The surface covered by this binder ran across several strands of a small protein, over the neighboring loops and onto the edge of a helix. It offered aromatic rings, prolines and aliphatic side chains, with charged residues among them. The target was a MoaD/ThiS family protein from Desulfofustis sp., and the binder was a 120-residue nanobody. Every structure and binding outcome here came from a prediction model rather than from measurement.

Target sequence: MNVDVTLFPPLRENRFSKSAVTLADSATVQSLLDKLMIDREQVESIYVNGREASFDQRLHAGDRITFLPFIGGG

Starting nanobody: QVQLQESGGGLVQAGGSLRLSCAASGSTSNILETGWYRQAPGKQRELVAAIFKGGSTYYANSVKGRFTISRDNAANTVYLQMNSLKPEDTAVYYCNVKRLLEDGPIPDYWGQGTQVTVSS

A model of the two together, with the target as the first chain:
């Protein structure tokens, strides 16, 4: 399935600002982070379709995902 | 609809300071990120600093330790304090706002820009 991902600095560096990402049909937010090679410690907040979400939230085709970066522990 | 108005640009000698302001009006709910970008002649627009909804800040390496972004939520205004200015900081500085929407992609809003000129 494909989901639409928007990234902000520093998460977008050496990646992308906006892209479709292909995931398995049973994927979660954590699955997306793993594919992008983003550690969950780099993430302060998760938004799926404009609503705050958790790492365990299951994703569906056409979902719009963005992450706010954690900047303070590194 | 978000309208952005930048101010505080000008001419300053190297080593000097300026404070830029970005005042937002209109539909200012659910602002996810406010960023300052700059564009020098013949160069691509680059991100300088950003402040996120939760208060975290990001700085480009070229300005870390010299520039500070801050936000006044009561005034819907974001500031860029620029210290120890160098001629290479000369550019038009743009404010950018990204809003979070439940029913669409994240829209971008841009100001018209303010000129910063740093003389040697």
């Amino acid at each position: 399935m494909n989901v639409d991902v928007t990234l902000f600095p520093p998460l977008r560096e050496n990646r992308f600002s906006k892209s479709a990402v292909t995931l398995a049909d049973s994927a979660t937010v954590q699955s997306l982070l793993d594919k992008l090679m983003i550690d969950r410690e780099q993430v302060e907040s998760i938004y799926v379709n404009g609503r705050e979400a958790s790492f365990d939230q299951r994703l569906h085709a056409g979902d719009r995902i963005t992450f706010l970066p954690f900047i303070g522990g590194g | 609809q978000v309208q952005l108005q930048e101010s505080g640009g000008g001419l300053v000698q190297a080593g000097g300071s300026l404070r830029l302001s970005c005042a937002a009006s209109g539909s200012t709910s659910n602002i996810l990120e406010t960023g300052w970008y700059r564009q020098a002649p013949g160069k691509q627009r680059e991100l300088v600093a950003a402040i996120f909804k939760g208060g975290s800040t990001y700085y480009a390496n070229s300005v870390k330790g010299r520039f500070t972004i801050s936000r006044d939520n009561a005034a819907n205004t974001v500031y860029l304090q620029m210290n120890s200015l160098k001629p290479e900081d000369t550019a038009v500085y743009y404010c950018n706002v990204k809003r979070l929407l439940e029913d669409g992609p994240i829209p971008d809003y841009w100001g018209q820009g303010t000129q910063v000129t740093v003389s040697s």

Residues were numbered sequentially along each chain, without an antibody scheme. At the start, L32 and E33 in the nanobody's CDR1 loop lay against target F8. In CDR2, F52 and Y58 covered target F8, P9, P10, P69 and I71, while CDR3 reached target Y47, G50, R64 and T66. From the framework, L47 touched target P9 and Y37 hydrogen-bonded to target R12. A script chose the mutations, and each variant was built on and compared with the baseline, the best design up to that point.

## Variant 1: Y58D and E102S

With Y58D and E102S, predicted affinity fell sharply, and the nanobody could not be placed reliably. In the baseline, Y58 had rested on target P9 and P10 and hydrogen-bonded to target E13, while E102 had formed a salt bridge with target R51. Aspartate was probably a poor cover for prolines, but the two effects could not be separated.

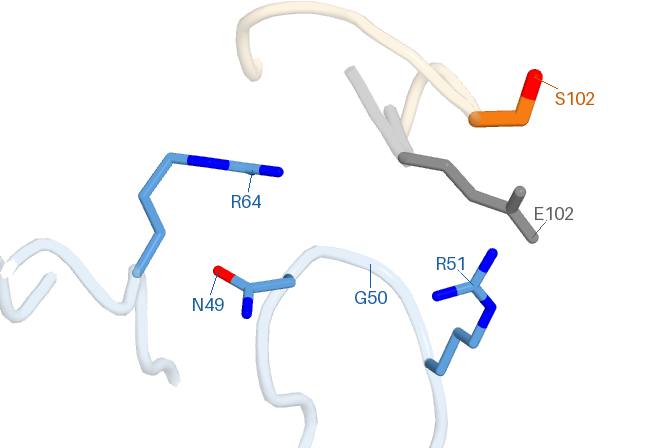
E102S near target G50, R51 and R64, with the variant laid onto the baseline's pose, the old side chain in gray, the new in orange and target residues in blue. These views use one predicted model apiece and draw its polar contacts as dashes; the description keeps to bonds found in a majority of the models.

## Variant 2: G54Y

G54Y ranked higher and became the baseline. Glycine had only grazed target E44, whereas tyrosine lay against target L68 and hydrogen-bonded to target Y47. These gains apparently outweighed the loss of the S56 hydrogen bond to target E44 and the E102 salt bridge to target R51.

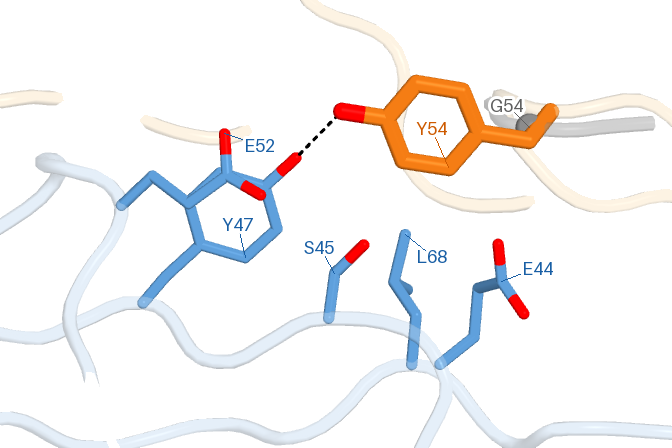
G54Y beside target E44, Y47 and L68.

## Variant 3: F52M and L100I

The predicted effect of F52M with L100I was strongly negative, and no dependable pose emerged. F52 had contacted target F8, P69 and I71, and L100 had covered target Y47 and G50. Both replacements were hydrophobic, suggesting that shape mattered at one or both sites.

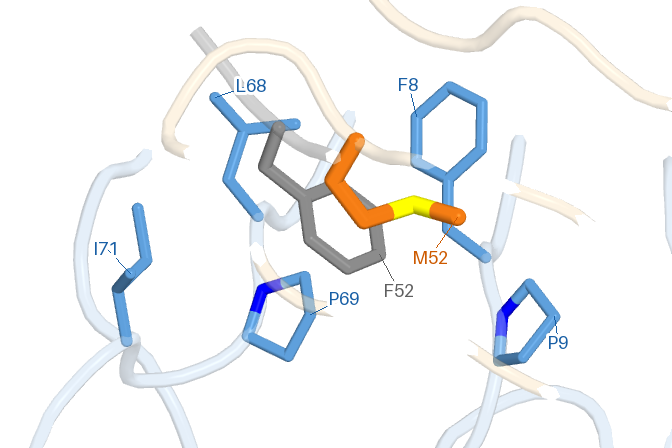
F52M among target F8, P69 and I71.

## Variant 4: Y54I and Y58F

Combining Y54I and Y58F lowered predicted affinity. I54 leaned on target E44, giving up the tyrosine's contacts with target Y47 and L68. F58 stayed on the target prolines but had no hydroxyl for target E13. Either loss could have contributed.

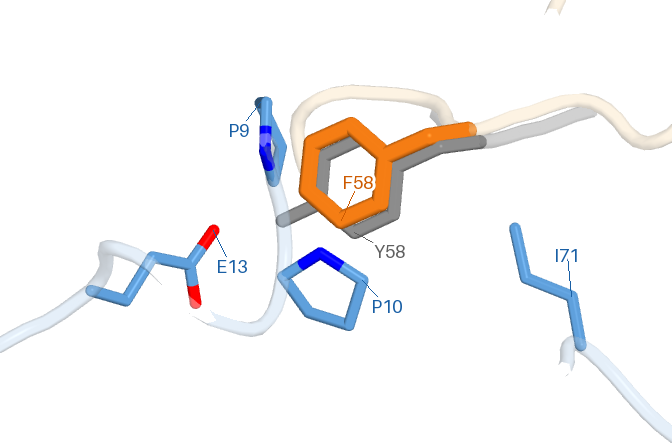
Y58F next to target P9, P10 and E13.

## Variant 5: Y54T and S56F

The variant carrying Y54T and S56F ranked far lower. T54 touched target E44 in place of Y47 and L68. F56 extended the serine's contact with target I71 to P10 and P69, while binder F52 lost I71, so the new ring may have competed with its neighbor. Binder K53 reached target L68 and E102 regained its salt bridge, evidently without compensating.

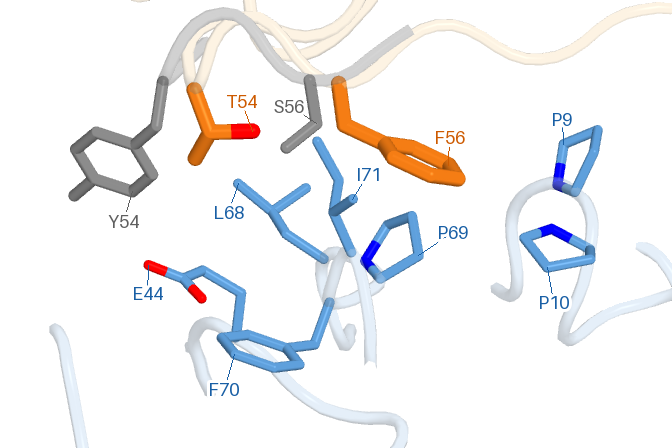
Y54T and S56F with target P10, E44, L68, P69 and I71.

## Variant 6: E102S and P107A

Predicted affinity rose greatly with E102S and P107A, and both joined G54Y in the baseline. E102 had rested on target G50 and made a backbone hydrogen bond to target R64. S102 only brushed target N49 and G50, and position 107 had no lasting contact before or after.

Elsewhere in CDR3, D103 gained a backbone hydrogen bond to target R64 and P105 settled against that arginine. L101 and G104 lost their backbone bonds to it, as did I106 to target K18. The loop may have found a better fit, though neither mutation could take the credit alone.

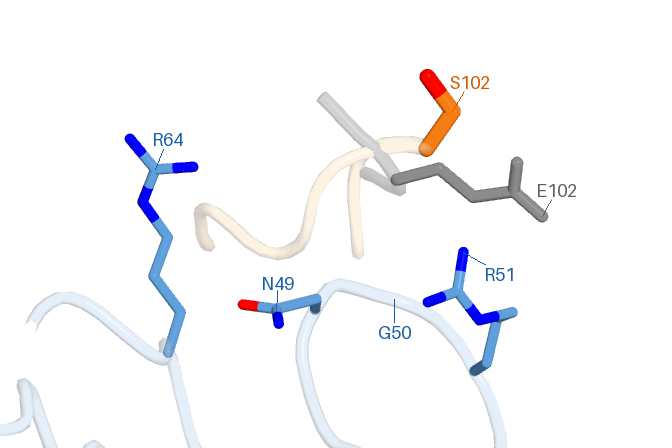
E102S alongside target N49, G50, R51 and R64.

## Variant 7: F52M

On its own, F52M ranked much lower. Methionine kept the contact with target P69 but lost target F8 and I71. A broad, rigid ring seemed able to span this hydrophobic patch in a way that a flexible chain could not.

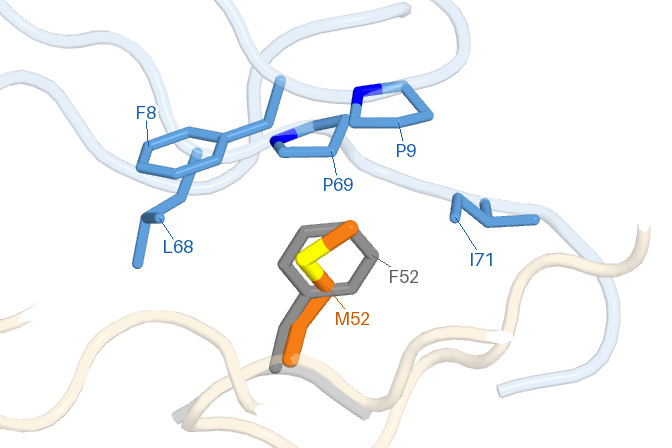
F52M facing target F8, P69 and I71.

## Variant 8: Y54G

The reversal Y54G had a negative predicted effect. Contacts with target Y47 and L68 vanished, leaving a faint touch on target E44. The tyrosine had now outranked glycine with two different CDR3 sequences.

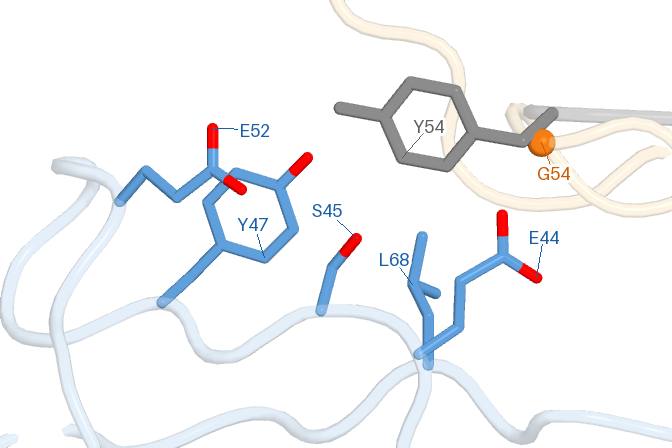
Y54G near target E44, Y47 and L68.

## Variant 9: Y58L and G104S

Y58L and G104S brought a steep fall in predicted affinity. L58 held target P9 but no longer reached target P10 or E13. Where glycine had made only glancing contacts, S104 formed a backbone hydrogen bond to target R64. Binder S102 did likewise, while D103 and P105 lost their hold on that arginine. Reduced proline coverage, the shifted loop or both could have been responsible.

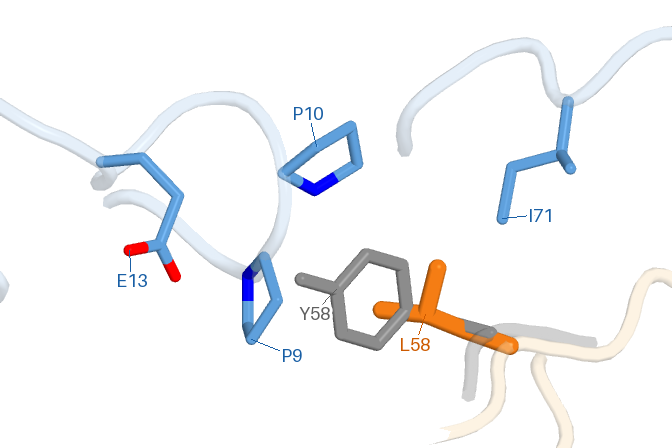
Y58L beside target P9, P10 and E13.

## Variant 10: E33D and L100E

E33D together with L100E ranked far below the baseline. D33 still touched target F8. E100 kept the leucine's contacts with target Y47 and G50, adding a hydrogen bond to the G50 backbone and a salt bridge to target R64. However, Y37 lost its bond to target R12, Y54 left target L68, and a backbone bond to target R64 passed from D103 to G104. The new polar contacts may not have repaid those losses and the cost of partly burying a charge.

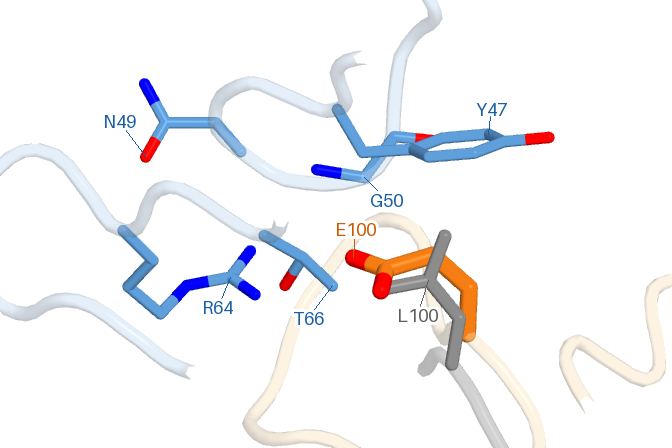
L100E with target Y47, G50 and R64.

## Variant 11: L100D and G104Y

For L100D with G104Y, the predicted effect was large and negative. D100 formed a salt bridge with target R64 but left target Y47 and G50. Y104 and L101 gained backbone bonds to that arginine as D103 and P105 let go of it. Again, an acid at position 100 seemed a poor trade for leucine, although replacing the flexible glycine could also have hurt.

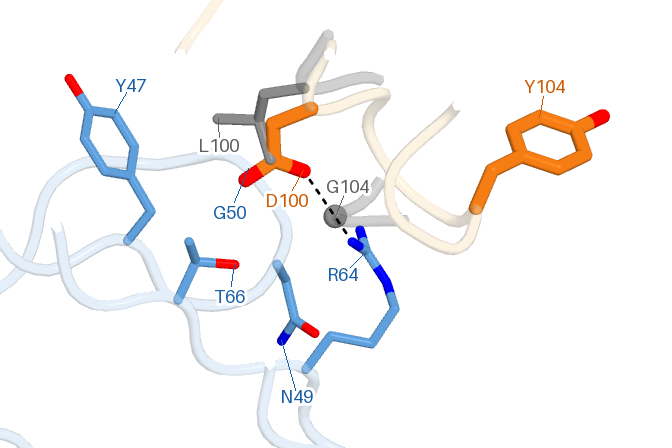
L100D and G104Y near target Y47, G50 and R64.

## Variant 12: Y58K and G104M

Predicted affinity dropped steeply with Y58K and G104M. No reliable pose was found, so the new contacts were unknown. Lysine removed the ring that had covered target P9 and P10, and methionine may have restricted the CDR3 backbone.

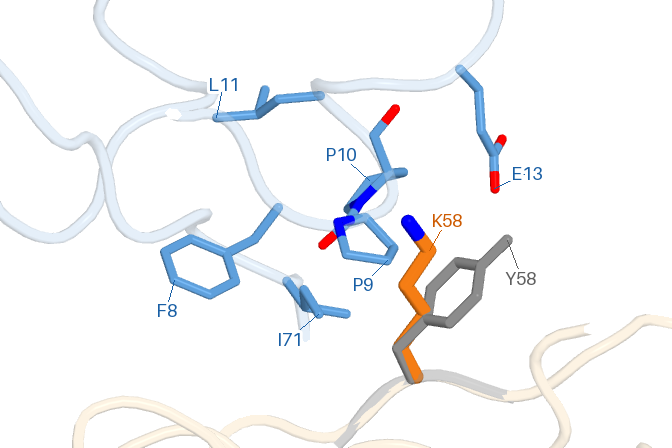
Y58K near target P9, P10 and E13, with the variant superimposed on the baseline's pose.

## Variant 13: L32E

The single mutation L32E ranked far lower and left the binding pose uncertain. Leucine had nestled among target F8, Y47 and L68. A carboxylate there would probably have had to shed water with no positive partner to balance it.

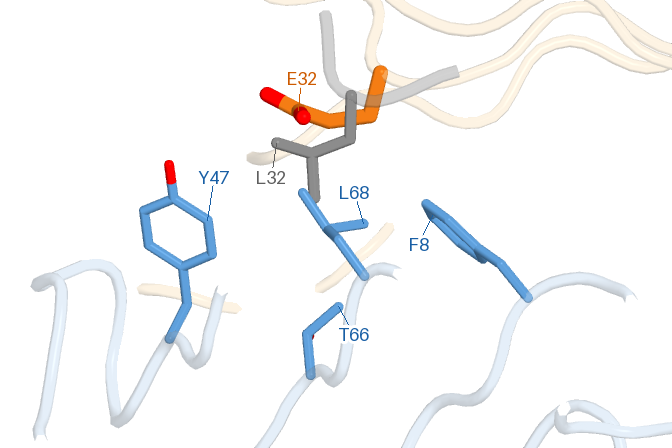
L32E among target F8, Y47 and L68.

## Variant 14: Y58F

Y58F alone left predicted affinity essentially unchanged, and the baseline kept its tyrosine. Phenylalanine covered target P9 and P10 without bonding to target E13, so the ring appeared to matter more than the hydroxyl. That also pointed to Y54I as the likelier cause of the fall in variant 4, albeit on an earlier baseline.

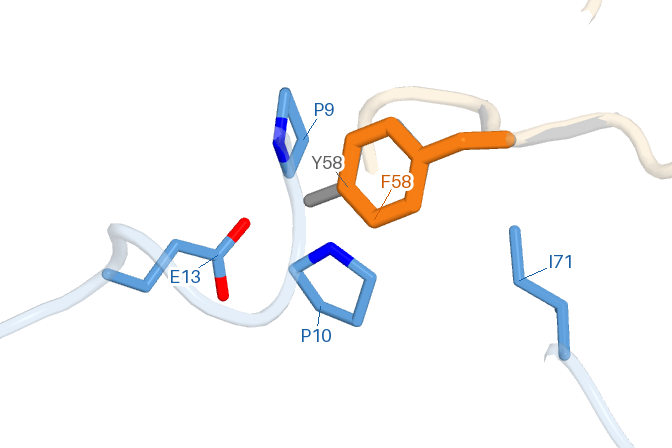
Y58F alongside target P9, P10 and E13.

## Variant 15: E33I and L100V

With E33I and L100V, the design ranked lower. I33 remained on target F8, while the shorter V100 kept target Y47 but lost G50. Binder L32, Y37 and I106 also lost contact with target F8, R12 and T66, respectively, although Y54 gained a hydrogen bond to target E52. The cost may have been spread across the interface.

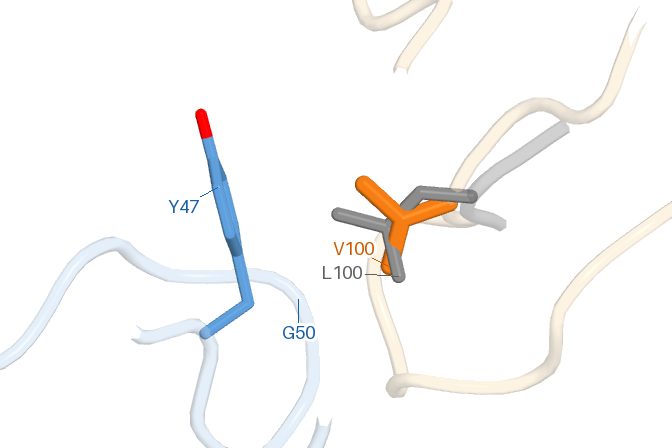
L100V next to target Y47 and G50.

## Variant 16: K98N and I106V

K98N and I106V had a positive predicted effect, and both entered the baseline. N98 touched target F8 as lysine had. V106 preserved the contacts with target T6 and T66 and added a backbone hydrogen bond to target K18. That bond may have helped, as may removing a positive charge that had been close to target R12 in the starting design. Neither mutation was tested alone.

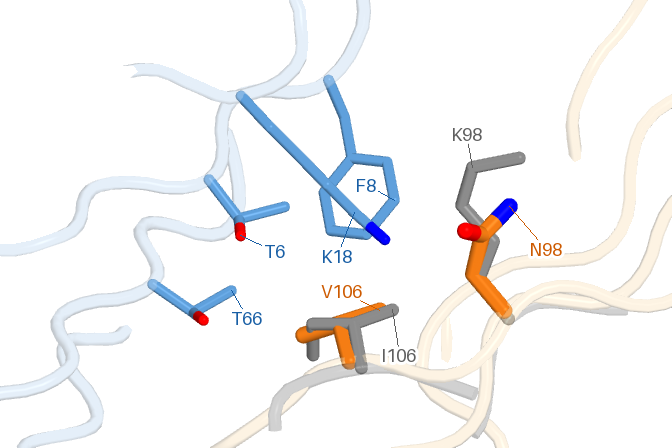
K98N and I106V with target T6, F8, K18 and T66.

## Variant 17: L32W and T57V

L32W paired with T57V ranked much lower and yielded no trustworthy pose. T57 had scarcely reached target I71, whereas L32 had fitted against target F8, Y47 and L68. Tryptophan may have been too bulky for that space, though an effect of T57V could not be excluded.

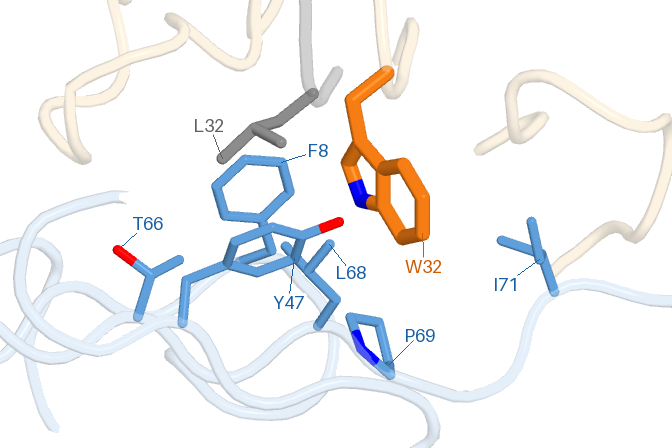
L32W facing target F8, Y47 and L68.

## The resulting design

The best design was variant 16, carrying G54Y, K98N, E102S, I106V and P107A. It ranked far higher than the start, and its interface was predicted with confidence.

Final nanobody: QVQLQESGGGLVQAGGSLRLSCAASGSTSNILETGWYRQAPGKQRELVAAIFKYGSTYYANSVKGRFTISRDNAANTVYLQMNSLKPEDTAVYYCNVNRLLSDGPVADYWGQGTQVTVSS

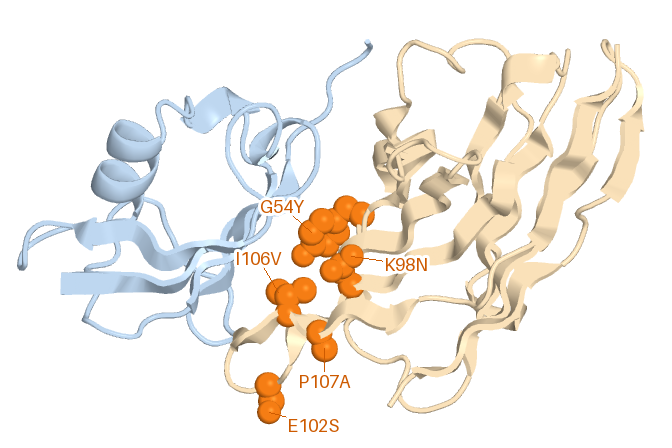
The whole final complex, with the target in pale blue, the binder in pale orange and side chains that differ from the start as orange spheres.

## What this target asked of a binder

The predictions favored close-fitting nonpolar cover around target F8, Y47 and L68, with leucine at binder position 32 and phenylalanine at 52. They favored tyrosine at 54, reaching target Y47 and L68, and an aromatic ring at 58 over target P9 and P10, with the hydroxyl optional.

In CDR3, where all the evidence came from paired mutations, they favored keeping L100 on target Y47 and G50 and glycine at 104. The preferred loop combined S102 with A107 and N98 with V106, placing D103 and P105 against target R64 and V106 on target T6 and T66.

The predictions argued against an acid at 32, methionine at 52 and giving up the tyrosine at 54. Less directly, they disfavored extra bulk at 32 or 56, nonaromatic residues at 58, and acidic or beta-branched residues at 100, even when an acid there gained a salt bridge.